# Side-chain swaps in a minibinder against a phage head-tail adapter protein

The target was a phage head-tail adapter protein from a Chloroflexota bacterium.

Target sequence: MKSGMRLYIKKMIRTYGQSVKRKKRVKHEDNGEVYYTYTDEEPVRGQFSQLTALDQAVNRWGVPVEADYIGTFLPGTEIYEGDLLYIDNAWYEVVNIMYRRTSGEVDYIEVLLRKRK

Starting binder sequence: MSKKTLKVKVTEDFTIKIQSTDDPNKIEIIFLENGKKIISFYLSSKGNEFKQSSDNEELTDKLIRKYISAVFRLLLRFLESQ

Folding the sequences together gives this model.
């Protein structure tokens, strides 16, 4: 059942997902000072769902992280902590990433997203 | 094999359920309005293949698209409980 379900999850992302704008966070170190910039916007495809109070209570991430969305991506998608995604007319920051695996292979990538001003 | 059911109330009047079937390789996703079943669809797997089936594929696709967040979340939760 699990490997067949992985294929269905991938199909759902491809069929029902959406393409959103993404800015990659770039770390810079200059004279002992660390600062961040962002790349130009590039498309990334995923499925995005608002988190509910029930989702927070279940806490699949093992950490009580304030987040507004959960994002799910195909394996091999370049998405990292600190990256920004444009969803529902706002920018969201990737605050947590989990690689969901069954037998050593990444089945899909889950991220927690928090609204940024 | 114990029967497993998960559900989410999408609105006050609309619920989505996922449950196991007598076939250990098949699960059922049910759309309900005001407690009444509108339609089900089934996911079945064998090896590296999967199939989606329902009595009305067009209606099923519309409901999946309309409630994609809930359907997706419910499937992921069901996977984790396996």
């Amino acid at each position: 059942m699990k490997s067949g379900m992985r294929l269905y999850i991938k199909k759902m992302i491809r069929t029902y997902g959406q393409s959103v704008k993404r800015k990659k966070r770039v770390k810079h170190e200059d004279n002992g000072e660390v600062y961040y910039t962002y790349t130009d916007e590039e498309p990334v495809r995923g499925q995005f769902s608002q988190l509910t109070a029930l989702d927070q209570a279940v806490n699949r991430w093992g950490v009580p992280v304030e987040a507004d969305y959960i994002g799910t991506f195909l394996p091999g998608t370049e998405i990292y902590e600190g990256d920004l995604l444009y969803i529902d007319n706002a920018w969201y920051e990737v605050v947590n990433i989990m690689y969901r695996r069954t037998s050593g292979e990444v089945d899909y990538i889950e991220v927690l997203l928090r609204k940024r001003k | 094999m114990s029967k497993k059911t998960l559900k989410v109330k999408v609105t006050e009047d609309f619920t989505i359920k996922i449950q196991s079937t007598d076939d250990p390789n098949k699960i059922e996703i049910i759309f309900l309005e005001n407690g009444k079943k509108i339609i089900s669809f089934y996911l079945s797997s064998k090896g590296n293949e999967f199939k989606q089936s329902s009595d009305n594929e067009e209606l099923t696709d519309k409901l999946i698209r309309k409630y994609i967040s809930a359907v997706f979340r419910l499937l992921l939760r069901f996977l984790e409980s396996q």

All structures and binding outcomes described here were computed rather than measured.

## Asparagine in place of Ser69

With asparagine in place of Ser69 on the binder's helix, predicted affinity held about level. Serine had rested against target Ser49, whereas the longer amide hydrogen-bonded to target Gln47, apparently an even trade. The starting design remained the reference, the best design so far.

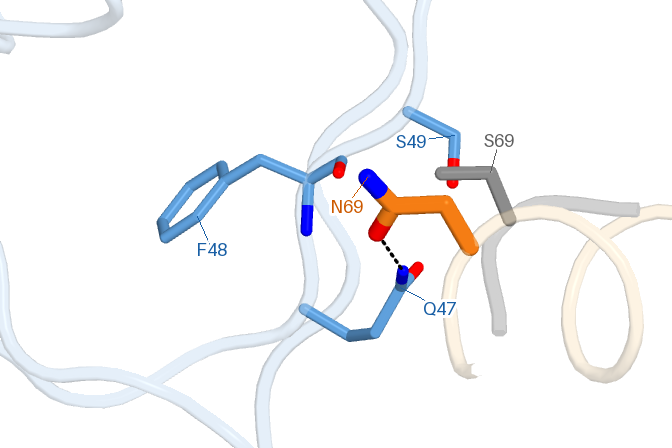
Asparagine (orange) in place of binder Ser69 (gray), with target Gln47, Phe48 and Ser49 in blue. Here and below, any dashes link polar atoms that lie close in one sampled model; the text goes by what most predictions agree on, which may be fewer bonds.

## Glycine in place of Ile68, asparagine in place of Ser69

When glycine replaced Ile68 and asparagine replaced Ser69, binding was predicted to be poorer. Ile68 had packed against target Tyr16, but glycine only grazed target Gln47, and the binder shifted despite Asn69 finding new hydrogen bonds. Since asparagine alone had been neutral, losing the isoleucine side chain was the likely cause.

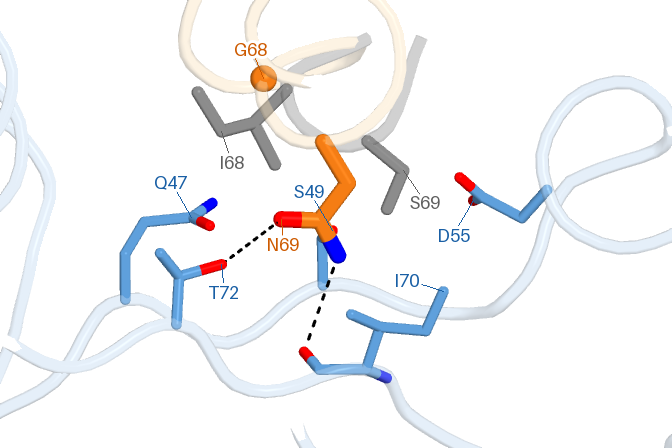
Glycine and asparagine in place of Ile68 and Ser69, old binder overlaid on the new pose, with target Gln47, Ser49, Ile70 and Thr72.

## Isoleucine in place of Leu43

As for isoleucine in place of Leu43, this variant was predicted to bind more tightly and became the reference. On the binder's fourth strand, leucine had touched target Tyr8; isoleucine, branched nearer the backbone, also reached target Met5, suggesting a better hydrophobic fit. Elsewhere, binder Arg73 gained a salt bridge to target Glu110.

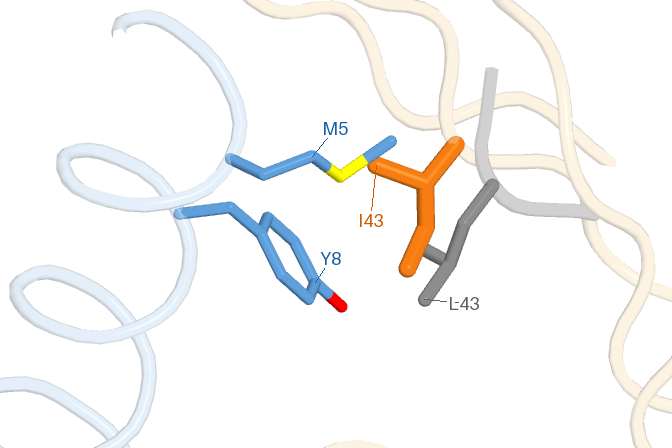
Isoleucine in place of Leu43, with target Met5 and Tyr8.

## Leucine in place of Ser45, asparagine in place of Gly47

The predicted effect of leucine in place of Ser45 and asparagine in place of Gly47 was reduced binding. Strand residue Ser45 had lain against target Gly4 and Met5; leucine kept only Gly4. The binder's adjoining loop lost the backbone hydrogen bond from Gly47 to target Gly4, and the pose moved. The loop may have needed glycine's flexibility, though neither swap was tested alone.

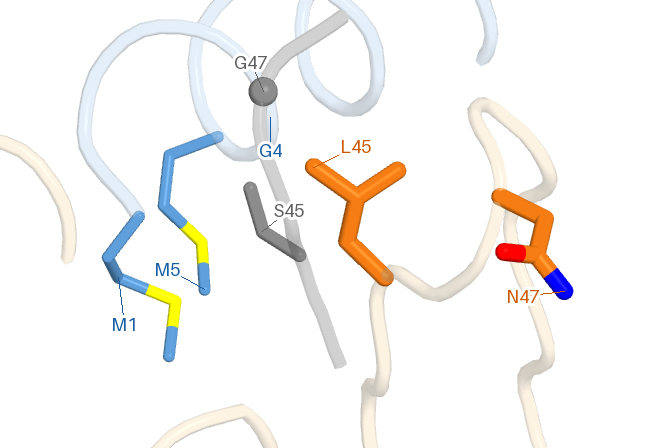
Leucine and asparagine in place of Ser45 and Gly47, with target Met1, Gly4 and Met5.

## Glutamate in place of Ile68, arginine in place of Glu80

Glutamate in place of Ile68 was evaluated together with arginine in place of Glu80, and the prediction was favorable. Glu68 still packed against target Tyr16 and added a hydrogen bond to target Gln47. Near the helix's end, Arg80 formed a salt bridge with target Glu110, replacing glutamate's bridge to target Arg60, although it approached the like-charged target Arg100. Either swap could have helped, and both entered the reference.

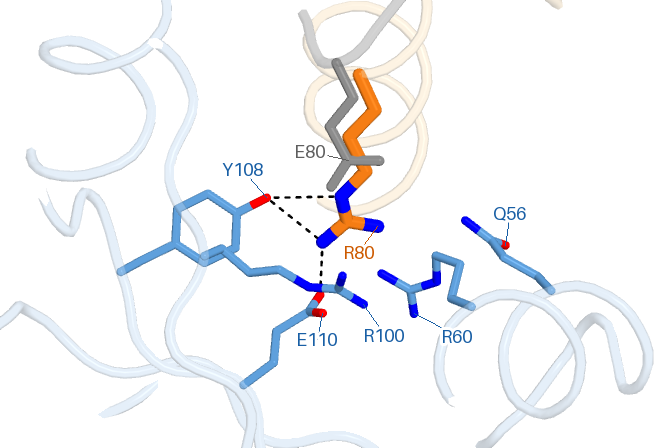
Arginine in place of Glu80, with target Arg60, Arg100, Tyr108 and Glu110.

## Valine in place of Arg65, tryptophan in place of Val71

Once valine replaced Arg65 and tryptophan replaced Val71, the modelled interaction weakened greatly. The short valine lost arginine's contact with target Tyr16, while tryptophan spanned target Met12 and Tyr16. The binder shifted, and its Ile27 left target Met1 and Met5. Lost packing, added bulk or both could have been responsible.

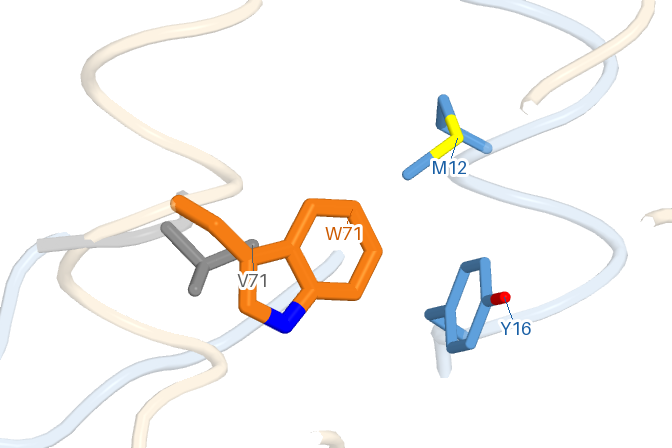
Tryptophan in place of Val71, old binder overlaid on the new pose, with target Met12 and Tyr16.

## Aspartate in place of Ser69

With aspartate in place of Ser69, predicted affinity was about unchanged. Aspartate kept the hydrogen bond to target Ser49 and added another to target Gln47, but binder Arg73 lost its packing against target Ser49 and Ile70, perhaps cancelling the gain. The reference kept serine.

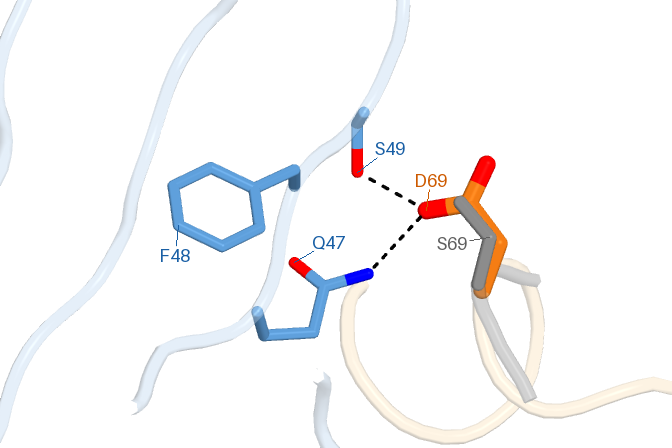
Aspartate in place of Ser69, with target Gln47, Phe48 and Ser49.

## Aspartate in place of Glu68, asparagine in place of Leu76

When aspartate replaced Glu68 and asparagine replaced Leu76, binding was expected to be far poorer. The shorter acid only brushed target Tyr16 and Gln47, losing its hydrogen bond. Asn76 hydrogen-bonded to target Tyr108 but gave up leucine's hydrophobic contact with target Ile9. Both swaps plausibly loosened the helix's fit.

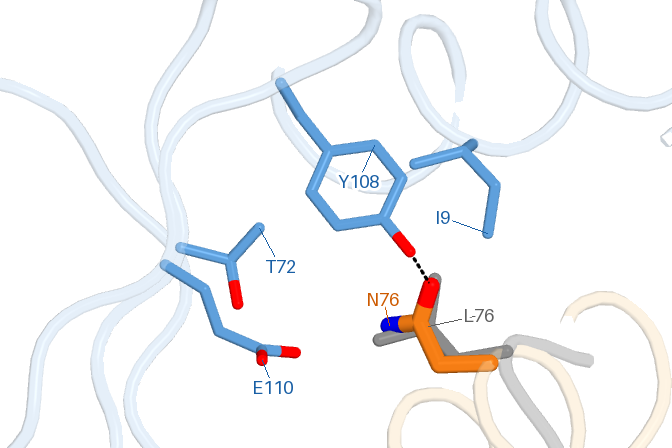
Asparagine in place of Leu76, with target Ile9, Thr72, Tyr108 and Glu110.

## Asparagine in place of Ser69, valine in place of Phe72

As for asparagine in place of Ser69 with valine in place of Phe72, this variant was predicted to bind far more loosely. It could not be placed reliably on the target, so its contacts were unknown. Phe72 had nestled among target Ile9, Met12, Ile13, Gln47 and Thr72. Because Asn69 had been tolerated in the starting design, losing the ring was the likelier cause.

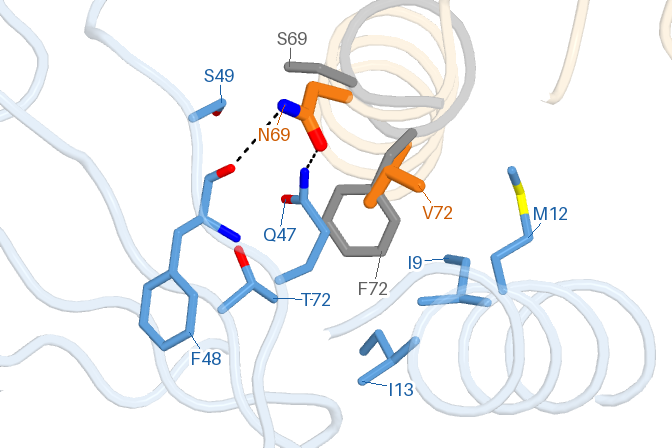
Asparagine and valine in place of Ser69 and Phe72, with target Ile9, Met12, Ile13, Gln47 and Ser49.

## Phenylalanine in place of Glu68

The predicted effect of phenylalanine in place of Glu68, judged against the reference, was an improvement. The ring gave up the hydrogen bond to target Gln47 but packed against target Met12 and Gly17 as well as Tyr16 and Gln47. Covering this largely nonpolar patch seemed worth more than the polar bond. Binder Pro24 and Asn25 also gained hydrogen bonds to target Lys2, and the variant became the reference.

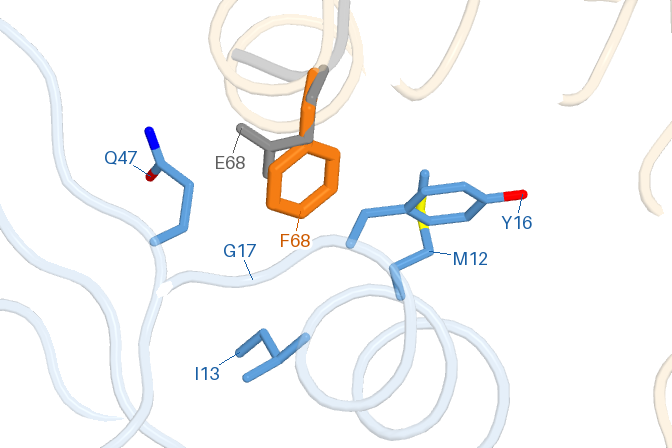
Phenylalanine in place of Glu68, with target Met12, Tyr16, Gly17 and Gln47.

## Aspartate in place of both Asn48 and Arg80

Aspartate was evaluated in place of both Asn48 and Arg80, and the prediction was strongly unfavorable. Loop residue 48 lost its hydrogen bond to target Ser3, and residue 80 moved from target Arg100 to target Met5 as the pose changed. The two effects could not be separated.

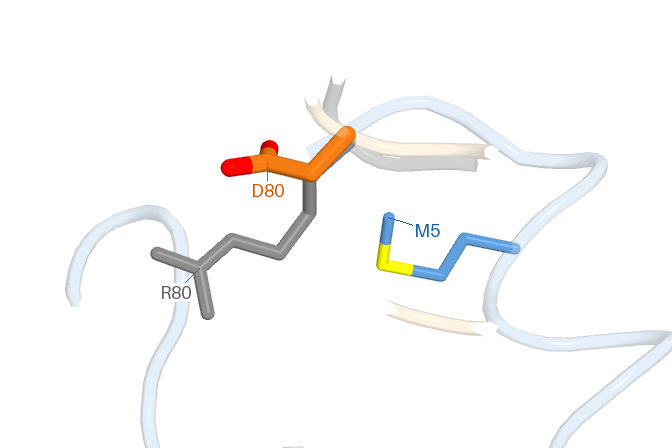
Aspartate in place of Arg80, old binder overlaid on the new pose, with target Met5.

## Leucine in place of Ile64

Once leucine was introduced in place of Ile64, the modelled interaction persisted essentially unaltered. Both isomers leaned from the helix onto target Tyr16, suggesting that branching mattered little here. Isoleucine was retained.

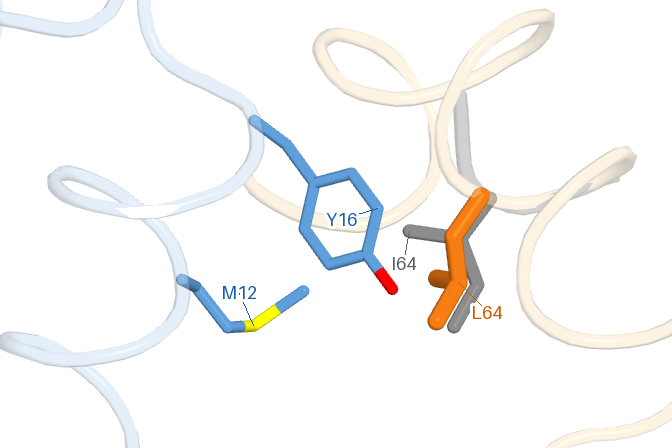
Leucine in place of Ile64, with target Met12 and Tyr16.

## Tryptophan in place of Ile43, tyrosine in place of Arg80

As a result of tryptophan in place of Ile43 and tyrosine in place of Arg80, predicted affinity fell sharply. Trp43 kept target Tyr8 but lost target Met5, while Tyr80 left target Arg100 for target Lys2 and Thr102. The binder settled differently, possibly to accommodate one or both rings.

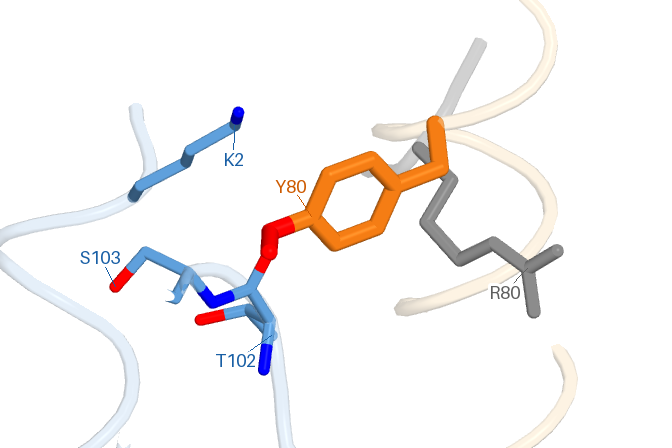
Tyrosine in place of Arg80, old binder overlaid on the new pose, with target Lys2, Thr102 and Ser103.

## Tyrosine in place of Phe68

When tyrosine stood in place of Phe68, binding was predicted to be poorer. The ring kept the same neighbors and added a hydrogen bond to the backbone of target Met12, so its contacts did not explain the decline. Burying a hydroxyl may have cost more than the bond returned.

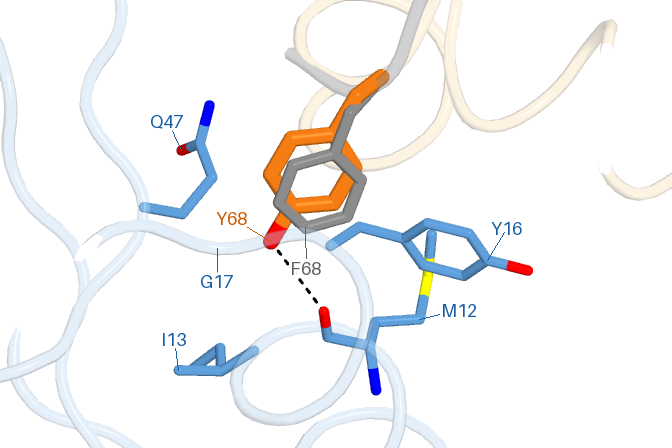
Tyrosine in place of Phe68, with target Met12, Tyr16, Gly17 and Gln47.

## Aspartate in place of Ile43

As for aspartate in place of Ile43, the prediction was far looser binding. Aspartate still touched target Tyr8, but both it and binder Ile27 lost target Met5, and the hydrogen bonds to target Lys2 disappeared. A short, charged side chain probably suited this hydrophobic surface poorly.

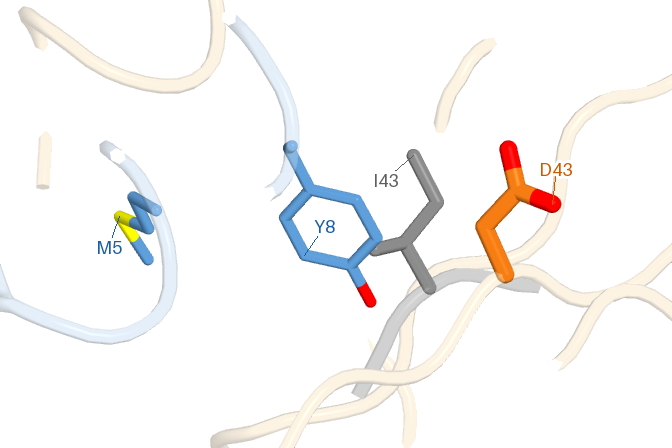
Aspartate in place of Ile43, with target Met5 and Tyr8.

## Lysine in place of Arg80

The predicted effect of lysine in place of Arg80 was a large reduction in binding. Arginine had lain against target Arg100, whereas lysine found no lasting partner, and the binder's hydrogen bonds to target Lys2 were lost. Positive charge alone seemed insufficient; arginine's reach and flat guanidinium group may have mattered.

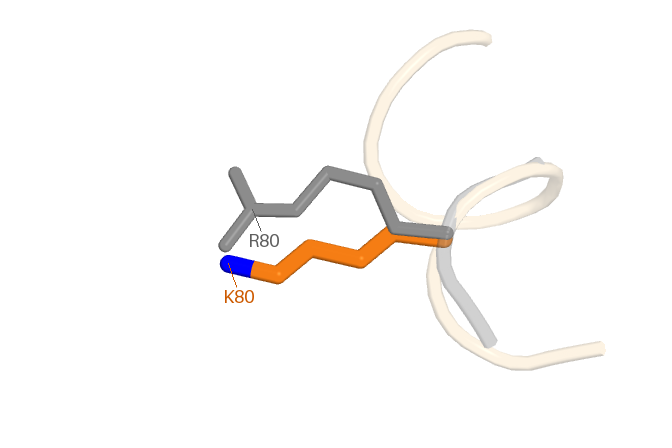
Lysine in place of Arg80, with no target residue near enough to be drawn.

## The resulting design and what the predictions favored

The best design carried isoleucine in place of Leu43, phenylalanine in place of Ile68 and arginine in place of Glu80. It was predicted to bind far better than the starting design, with a confidently modelled interface.

Final binder sequence: MSKKTLKVKVTEDFTIKIQSTDDPNKIEIIFLENGKKIISFYISSKGNEFKQSSDNEELTDKLIRKYFSAVFRLLLRFLRSQ

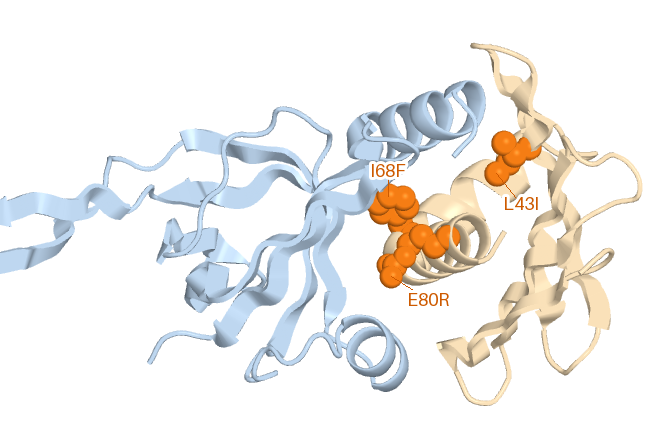
The final complex, with the target pale blue, the binder pale orange and the swapped side chains as orange spheres.

The predictions favored a hydrophobic helix face, with binder Phe68, Phe72 and Leu76 covering target Ile9, Met12, Ile13 and Tyr16. They also favored isoleucine at binder position 43, against target Met5 and Tyr8, and arginine at position 80. Binder position 69 accepted serine, asparagine or aspartate, and position 64 isoleucine or leucine.

They disfavored aspartate at binder position 43, tyrosine or glycine at 68, and lysine at 80. Paired swaps suggested, less certainly, keeping Ser45, Gly47 and Asn48 beside the target's amino terminus, avoiding tryptophan at 43 and 71, and not trading Phe72 or Leu76 for smaller or polar residues. Overall, the predictions rewarded well-fitted nonpolar packing more consistently than added hydrogen bonds.